User: A lone aspartate sits among lysines and hydrophobic side chains at this site on a DUF2489 domain-containing protein from Gammaproteobacteria. What does an antibody Fv need to bind there?

Target: MNASERKNITNLAQKIIDGSINIIEGCRQISSLKIEKEMRDNSDFLIIRGFESETDEYPLGIVRKNYNQESLRKLDKEIMTYLNESKPVILEACKNLIKKYGNSNV

Starting design: VH: EVQLQQSGAEVVRSGASVKLSCTASGFTFDELFMHWVKQRPEKGLEWIGWILDPDVTDYVPKFQGKATMTADTSSNTAYLQLSSLTSEDTAVYYCNATFQDGFGPRDYWGQGTLVTVSA VL: DIVMTQSQKFMSTSVGDRVSITCKASQNINNILAWYQQKPGQSPKLMIYSASTRHTGVPDRFTGSGSGTDFTLTISNMQSEDLADYFCQQRNETPSTFGAGTKLELK

Predicted starting complex, target first:
């Protein structure tokens, strides 16, 4: 994995941790990275991919206009419960990615 | 409520070192992603770096060798040490903690510590 | 590093005015931009994140807009308590960087 790919991982992980990016959107971006070996073999990427898979149908941004309000209310309530349960594990995975791919080594 | 309490103002001689502290209450340190920020009126805000846990830090290159960030989880305290002080180091130094609560950012700043470097 | 430029260092205004403060990034930062307010002797206070989302407790008269490289903080119906320095910050890439600030002053 090259330096540019490592920086992209650590930037996304930092944005998730500090709330600069929505946690679902951040995990979608991490899961879309073209780093197939690490995506398969690293437990922190596996955790993030699992969360992304569970949330991949949740509407964010403009897509929400395609849903009626009752459906959105139901989806938002369900996602809030799931986020509260998943957040500690996702944030820990992000910390581990920063630790592994941060500038402390190349 | 969450608060970041910083150590008091320092007047130190050129060439000396100073160690600033930032103590968190309302959260434990290992729940925080701590940044250090330097502010001078003519230069604005400058990001120094961050500390994620006692062993994981990242520094902006210009502060590498100048600044050392450490933490003590037992006292919920982060430290910023500045070495080989010059007049360019005269500034207010802030600790800034940010945290995602799943619904948006939580953003906390210490009150700032004025460091004055005398000849 | 991404350079954040606030072209106006000072802006003169009056209570009741509509004020617009601009911030330009040296490269695309998507919408990962925050606006901070700082009053004399105080630490910075987060006002807007994600370019347009108001932080909890921030009055409706503060609105953020823009994406990519050009961003604006608008204060409608300016109040005396809004006199402060305003800084933009990008968090899209490490290191996070700040604009130099825009100070609002009374006419």
């Amino acid at each position: 994995m090259n330096a540019s790919e490592r920086k992209n991982i650590t930037n996304l992980a930092q944005k998730i941790i500090d709330g600069s990016i929505n946690i679902i959107e951040g995990c979608r971006q991490i899961s879309s990275l073209k780093i197939e070996k690490e995506m398969r073999d690293n437990s922190d990427f596996l955790i993030i991919r699992g969360f992304e898979s569970e949330t991949d149908e949740y509407p964010l941004g403009i897509v929400r206009k395609n849903y009626n309000q009752e459906s959105l209310r139901k989806l938002d309530k369900e996602i809030m419960t799931y986020l509260n349960e998943s957040k500690p594990v996702i944030l820990e995975a992000c910390k581990n990615l920063i630790k592994k791919y941060g500038n402390s080594n190349v | 409520e969450v608060q970041l309490q910083q150590s008091g103002a320092e007047v130190v001689r050129s060439g000396a070192s100073v160690k600033l502290s930032c103590t968190a209450s309302g959260f434990t340190f290992d729940e925080l992603f701590m940044h250090w920020v330097k502010q001078r009126p003519e230069k604005g805000l400058e990001w120094i770096g961050w500390i994620l846990d006692p062993d994981v830090t990242d520094y902006v290159p210009k502060f590498q060798g100048k600044a050392t960030m450490t933490a003590d989880t037992s006292s919920n305290t982060a430290y910023l040490q500045l070495s080989s002080l010059t007049s360019e180091d005269t500034a207010v130094y802030y600790c800034n903690a940010t945290f995602q609560d799943g619904f948006g950012p939580r953003d906390y700043w210490g009150q700032g510590t004025l460091v004055t470097v005398s000849a | 590093d991404i350079v954040m430029t606030q072209s106006q260092k000072f802006m003169s205004t009056s209570v009741g005015d509509r004020v617009s403060i601009t911030c330009k990034a040296s490269q695309n930062i998507n919408n990962i931009l925050a606006w901070y307010q700082q009053k004399p002797g105080q630490s910075p206070k987060l006002m807007i994140y994600s370019a347009s989302t108001r932080h909890t407790g921030v009055p409706d008269r503060f609105t953020g807009s823009g994406s990519g490289t050009d961003f604006t903080l608008t204060i409608s119906n300016m109040q005396s308590e809004d006199l402060a320095d305003y800084f933009c910050q990008q968090r899209n890439e490490t290191p996070s960087t700040f604009g130099a600030g825009t100070k609002l002053e009374l006419k």

Reply: The structures and every shift in binding discussed here come from computation, not experiment. Binder residues carry HC or LC for the heavy or light chain, and numbering runs sequentially along each chain. Each trial starts from the best design so far, the reference.

User: Does F to G at HC position 99 make a stronger or weaker binder?

Reply: Far weaker, as predicted, so the reference stays. HC F99, in CDR-H3, only grazes target I17 and D18, and the variant cannot be placed reliably. Glycine may loosen the loop, but such light contacts do not explain the drop.

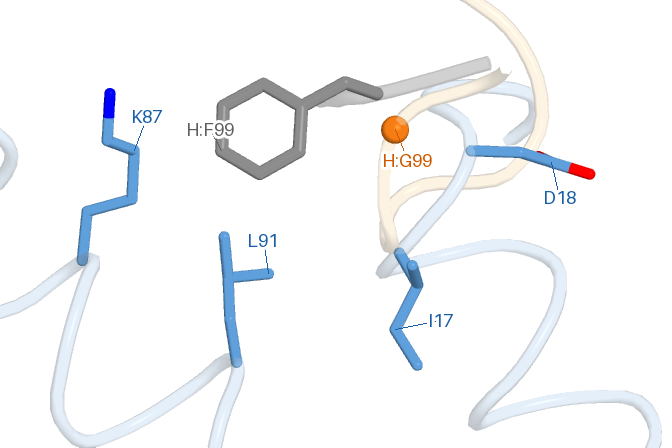
F to G at HC position 99, overlaid on the earlier pose, with the old side chain gray, the new residue orange and target I17, D18, K87 and L91 blue. These views use one predicted model apiece and draw its polar contacts as dashes; some don't hold up in repeat predictions, and the text doesn't count them.

User: Does F to L at HC position 33 leave binding intact?

Reply: Yes, and predicted binding improves, making this the reference. In CDR-H1, phenylalanine rests against target Q14 and I17, while leucine keeps only Q14. Elsewhere, a backbone hydrogen bond forms between LC N92 and target N11, and one between HC D101 and target K87 disappears. The smaller side chain may let the Fv settle differently.

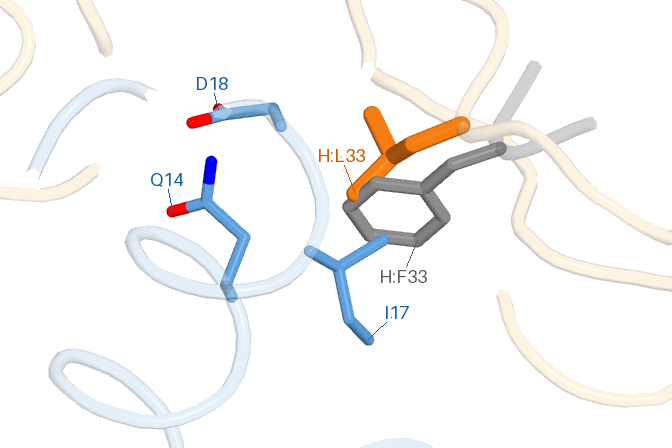
F to L at HC position 33, with target Q14, I17 and D18.

User: Keep, cut or indifferent: P to L at HC position 105 with I to K at LC position 32?

Reply: Cut; modelled binding worsens sharply. HC P105 in CDR-H3 and LC I32 in CDR-L1 lie against target loop residues G19 and S20, respectively. The variant has no dependable pose. Extra bulk or charge may suit this loop poorly, but neither mutation can be blamed alone.

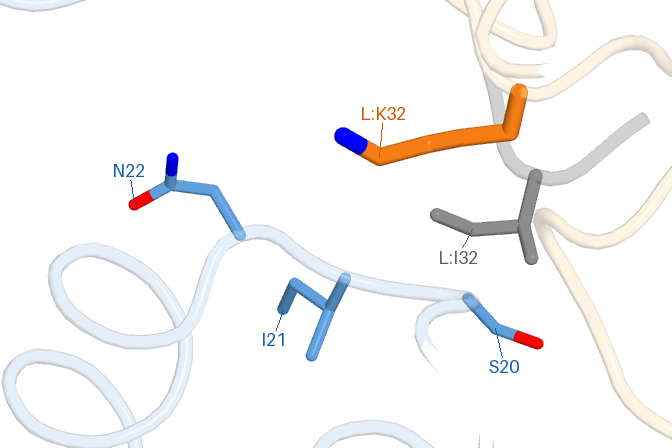
I to K at LC position 32, with target S20, I21 and N22.

User: Do N to D at LC position 92 and E to D at LC position 93 compromise binding?

Reply: No, the pair is a predicted improvement and joins the reference. In CDR-L3, LC D92 keeps the backbone hydrogen bonds to target N11 and K15, and replaces asparagine's hydrogen bond to K15 with a salt bridge. LC position 93 still brushes target N11, and now K7. Charge pairing is a plausible cause, though no trial isolates it.

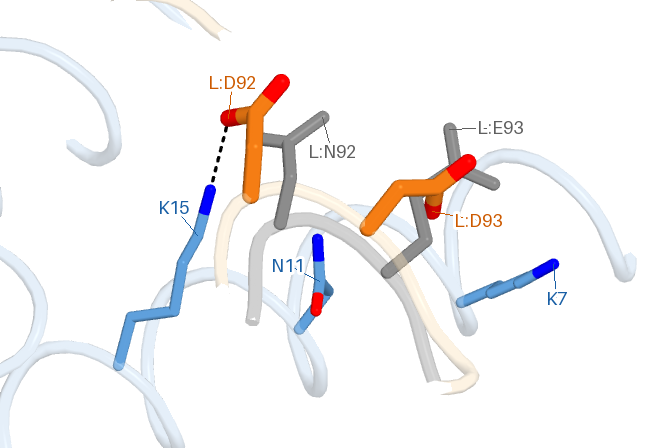
N to D at LC position 92 and E to D at LC position 93, with target K7, N11 and K15.

User: Tell me whether L to D at HC position 52 with D to Q at HC position 101 improves affinity.

Reply: No, computed affinity drops steeply, and both are discarded. HC L52, in CDR-H2, packs against target K95 and I98. Aspartate adds a salt bridge to K95 but gives up I98, while HC Q100 loses target L91. HC position 101 skims target K87 either way. The new charge pair may not repay the lost hydrophobic packing.

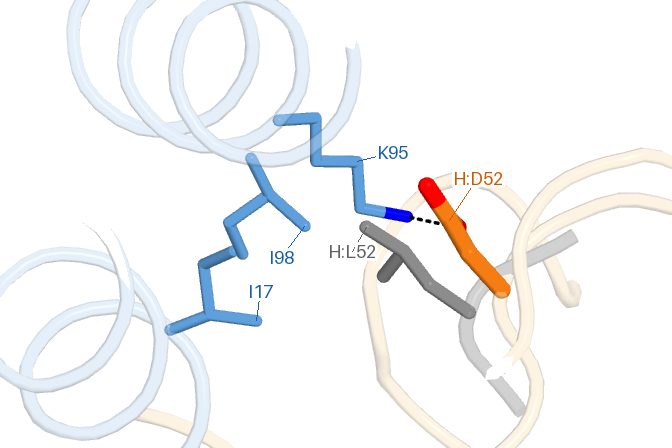
L to D at HC position 52, with target I17, K95 and I98.

User: What affinity change is expected from Q to F at HC position 100?

Reply: A large predicted decrease, so glutamine stays. From CDR-H3, its amide hydrogen-bonds to the backbone of target I16 and I21, which a phenyl ring cannot do. Phenylalanine contacts target I23 and K87 but also loses the backbone bond to I17 and the packing on G19 and L91. In this design, nothing appears to compensate.

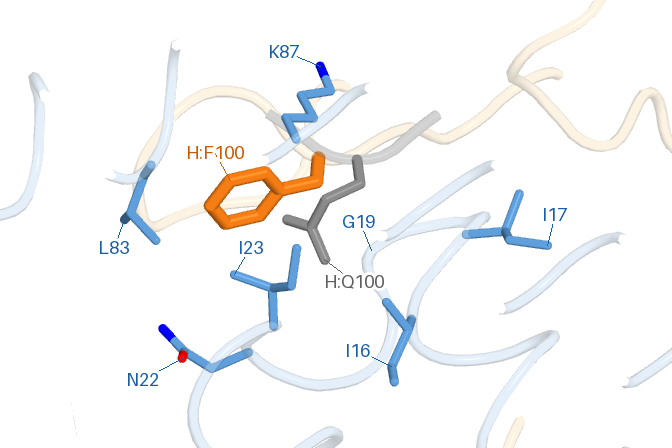
Q to F at HC position 100, with target I16, I17, G19, I23 and K87.

User: Stronger or weaker with L to M at HC position 33, G to A at HC position 102 and D to L at LC position 93?

Reply: Neither; it is predicted to be about on par, and the reference holds. HC M33 reaches target I17 as well as Q14, and HC D101 gains a salt bridge to target K87. However, HC A102 loses glycine's backbone bond to target I23, while LC L93 remains peripheral. Gains and losses may cancel.

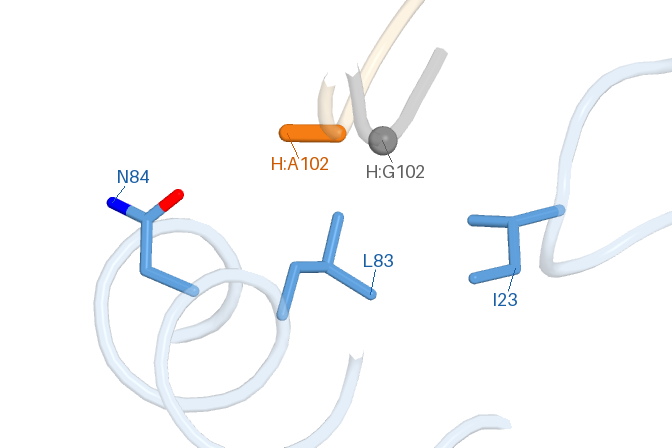
G to A at HC position 102, with target I23, L83 and N84.

User: Does binding survive Q to F at HC position 100 with D to I at LC position 93?

Reply: No, modelled binding is badly impaired, and neither is kept. HC F100 lies only against target G19, with all of glutamine's hydrogen bonds gone. LC position 93 hardly meets the target before or after. Since phenylalanine alone does similar harm, it is the likelier cause.

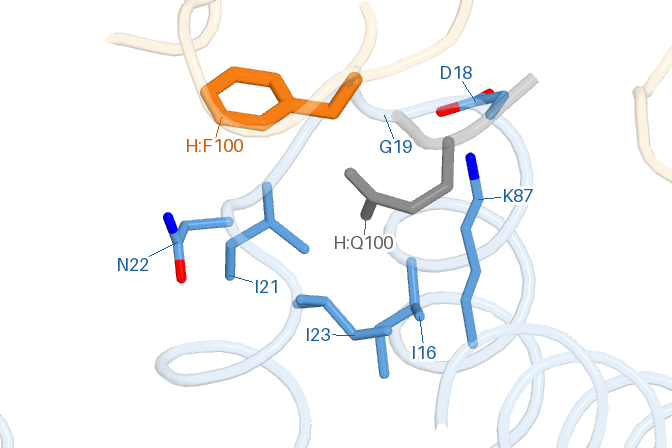
Q to F at HC position 100, with target I16, G19, I21 and I23.

User: What is your call on T to M at HC position 98?

Reply: Indifferent; predicted binding is flat, and the reference is unchanged. Both side chains rest on target D18 from CDR-H3, so methionine's extra length seems to add little.

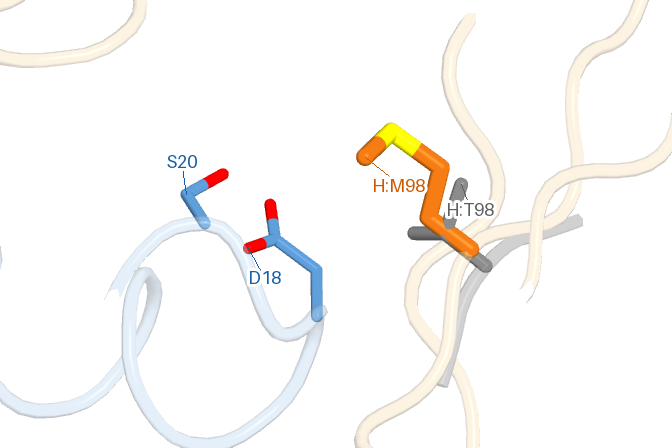
T to M at HC position 98, with target D18 and S20.

User: In HC, do L to S at position 33, T to K at position 57 and Q to V at position 100 compromise binding?

Reply: No, the prediction roughly matches the reference, which stays. HC position 33 shifts from target Q14 to D18, and HC position 57 makes no lasting contact. HC V100 holds only target K87, and HC D53 loses its salt bridge to target K99. Perhaps offsetting this, HC T98 hydrogen-bonds to the target D18 backbone and HC F103 gains target N22 and I24.

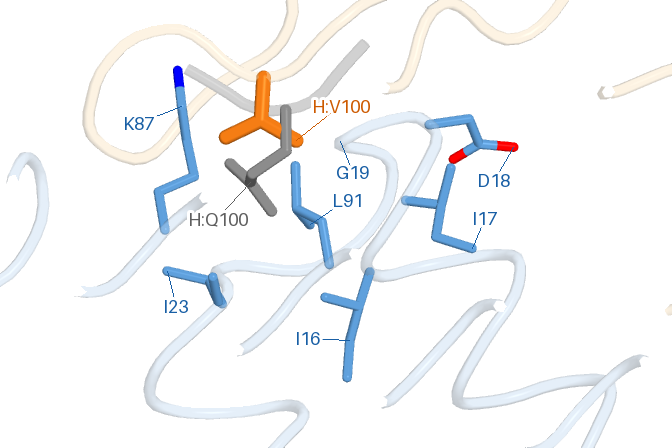
Q to V at HC position 100, with target I16, I17, I23, K87 and L91.

User: Does D to N at HC position 58 improve affinity?

Reply: No, computed affinity is steady, and the mutation is left out. Neither residue engages the target consistently from this CDR-H2 position, which probably makes its charge unimportant.

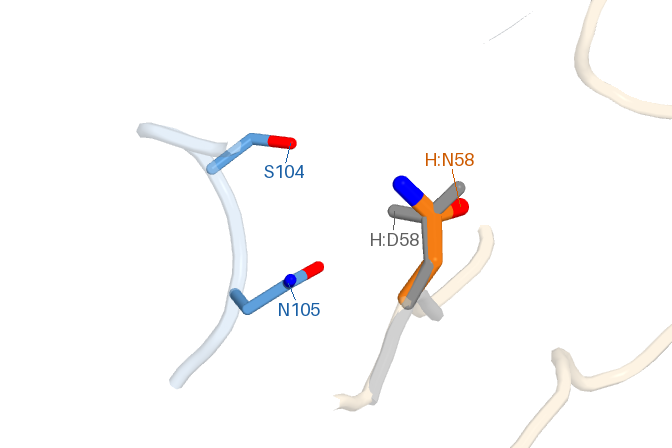
D to N at HC position 58, with target S104 and N105.

User: What change is expected from D to T at position 55, D to T at position 58 and T to A at position 98, all in HC?

Reply: None to speak of in predicted affinity, so the reference stands. HC position 55 still grazes target N103, HC position 58 stays clear, and even alanine at HC position 98 touches target D18.

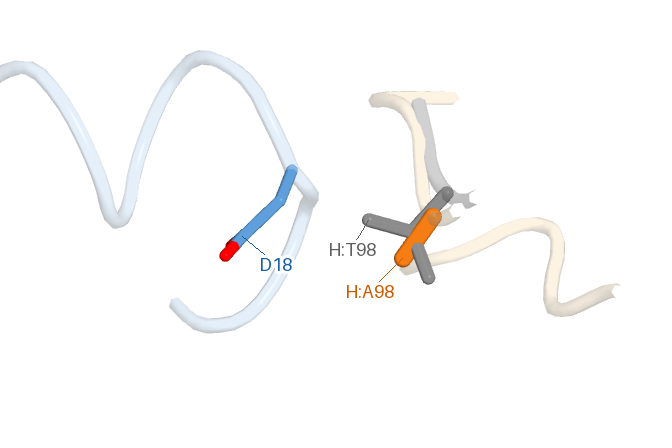
T to A at HC position 98, with target D18.

User: Is the binder stronger or weaker with D to E at position 53, T to M at position 98 and F to G at position 99, all in HC?

Reply: Stronger, by prediction, and it becomes the reference. HC E53 keeps the CDR-H2 salt bridge to target K99, HC M98 stays on target D18, and HC G99, like phenylalanine, skims target I17 through G19. The new contact is a hydrogen bond from HC H35 to target D18. Alone in earlier designs, the methionine is neutral and the glycine very harmful, so the gain seems to depend on context and cannot be assigned to one mutation.

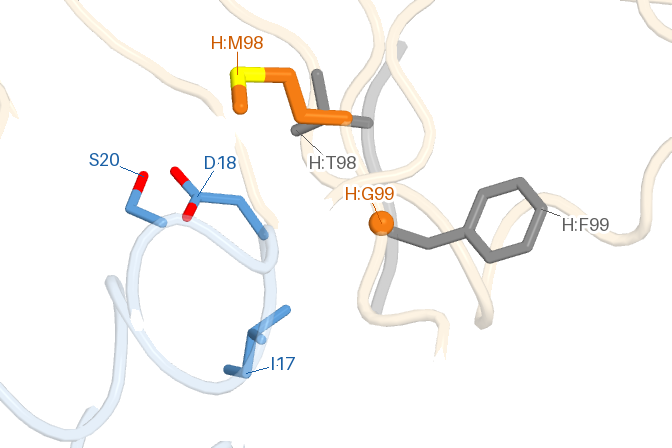
T to M at HC position 98 and F to G at HC position 99, with target I17, D18 and S20.

User: Does Q to F at HC position 100 with I to V at LC position 32 leave binding intact?

Reply: Yes, modelled binding is essentially untouched, though neither is carried forward. HC F100 loses the bonds to target I16, I17 and I21 but packs against G19, I23, K87 and L91. LC V32 keeps target S20 and trades K15 for I21. HC P105 leaves target G19, while HC G99 gains a backbone bond to target D18. That neighboring glycine may help the loop accommodate the ring, although other residues also differ from the earlier trials.

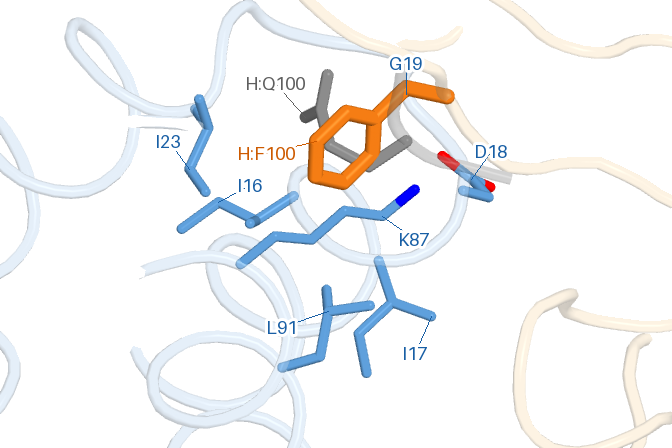
Q to F at HC position 100, with target D18, G19, I23, K87 and L91.

User: Keep, cut or indifferent: F to L at HC position 103 with T to S at LC position 53?

Reply: Indifferent; predicted binding is level, so the reference remains. In CDR-H3, HC F103 lies against target Y58, I79, M80 and L83. Leucine exchanges I79 and M80 for N22 and I24, and nearby loop contacts rearrange. LC position 53, in CDR-L2, has no stable contact either way.

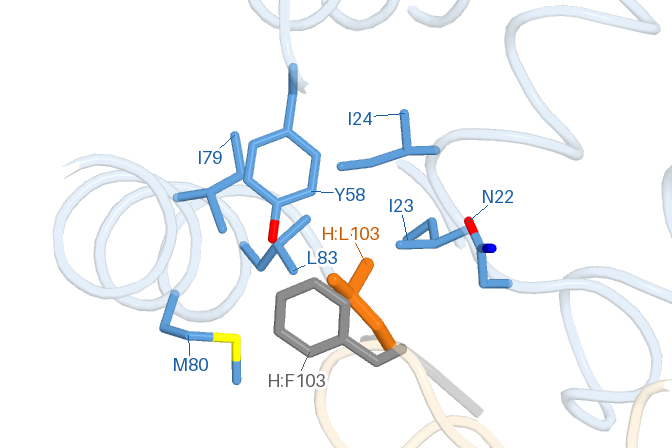
F to L at HC position 103, with target Y58, I79, M80 and L83.

User: Does F to L at HC position 103 alone compromise binding?

Reply: No, computed binding about matches the reference, which is retained. Leucine makes the same exchange. Again HC G99 gains a backbone bond to target D18, while HC Q100 loses target I17 and L91. This patch apparently accepts either hydrophobic side chain.

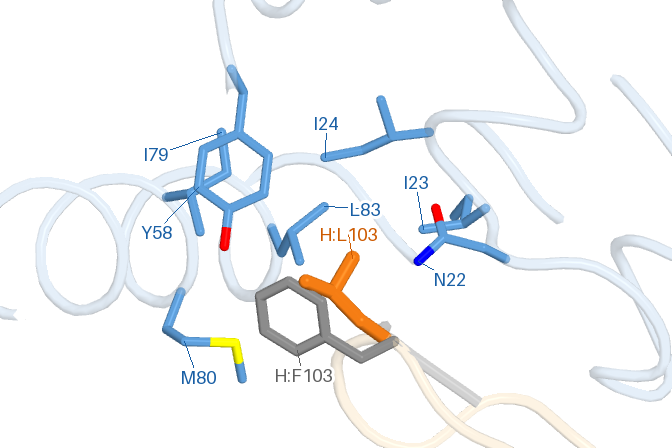
F to L at HC position 103, with target N22, I24, Y58 and L83.

User: Which design is best overall?

Reply: The one carrying HC L33, E53, M98 and G99 with LC D92 and D93. It is predicted to bind far better than the start, with a confidently modelled interface.

Final design: VH: EVQLQQSGAEVVRSGASVKLSCTASGFTFDELLMHWVKQRPEKGLEWIGWILEPDVTDYVPKFQGKATMTADTSSNTAYLQLSSLTSEDTAVYYCNAMGQDGFGPRDYWGQGTLVTVSA VL: DIVMTQSQKFMSTSVGDRVSITCKASQNINNILAWYQQKPGQSPKLMIYSASTRHTGVPDRFTGSGSGTDFTLTISNMQSEDLADYFCQQRDDTPSTFGAGTKLELK

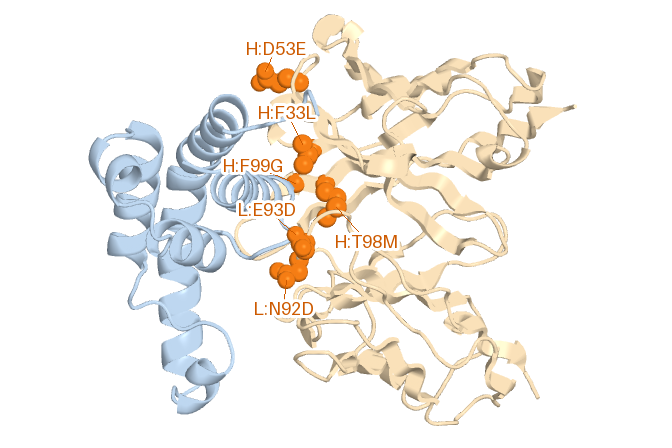
The whole final complex, with the target pale blue, the binder pale orange and side chains that differ from the start as orange spheres.

User: What does this target want from a binder?

Reply: The predictions favor acidic partners for target K15 and K99, supplied by LC D92 and HC E53, and hydrophobic cover for target I98 from HC W50 and L52. Near target Q14, leucine is preferred to phenylalanine at HC position 33. Target D18, the lone aspartate, takes a hydrogen bond from HC H35 and tolerates several side chains at HC position 98.

CDR-H3 carries much of the interface. Glutamine at HC position 100 suits the target backbone at I16 and I21, and its replacements break even only alongside other mutations. HC position 103 works with phenylalanine or leucine against target Y58 and L83.

The predictions argue against glycine at HC position 99 or phenylalanine at HC position 100 without accompanying changes. With less certainty, because these mutations come in pairs, they also disfavor a charge at HC position 52 or LC position 32, and leucine in place of HC P105.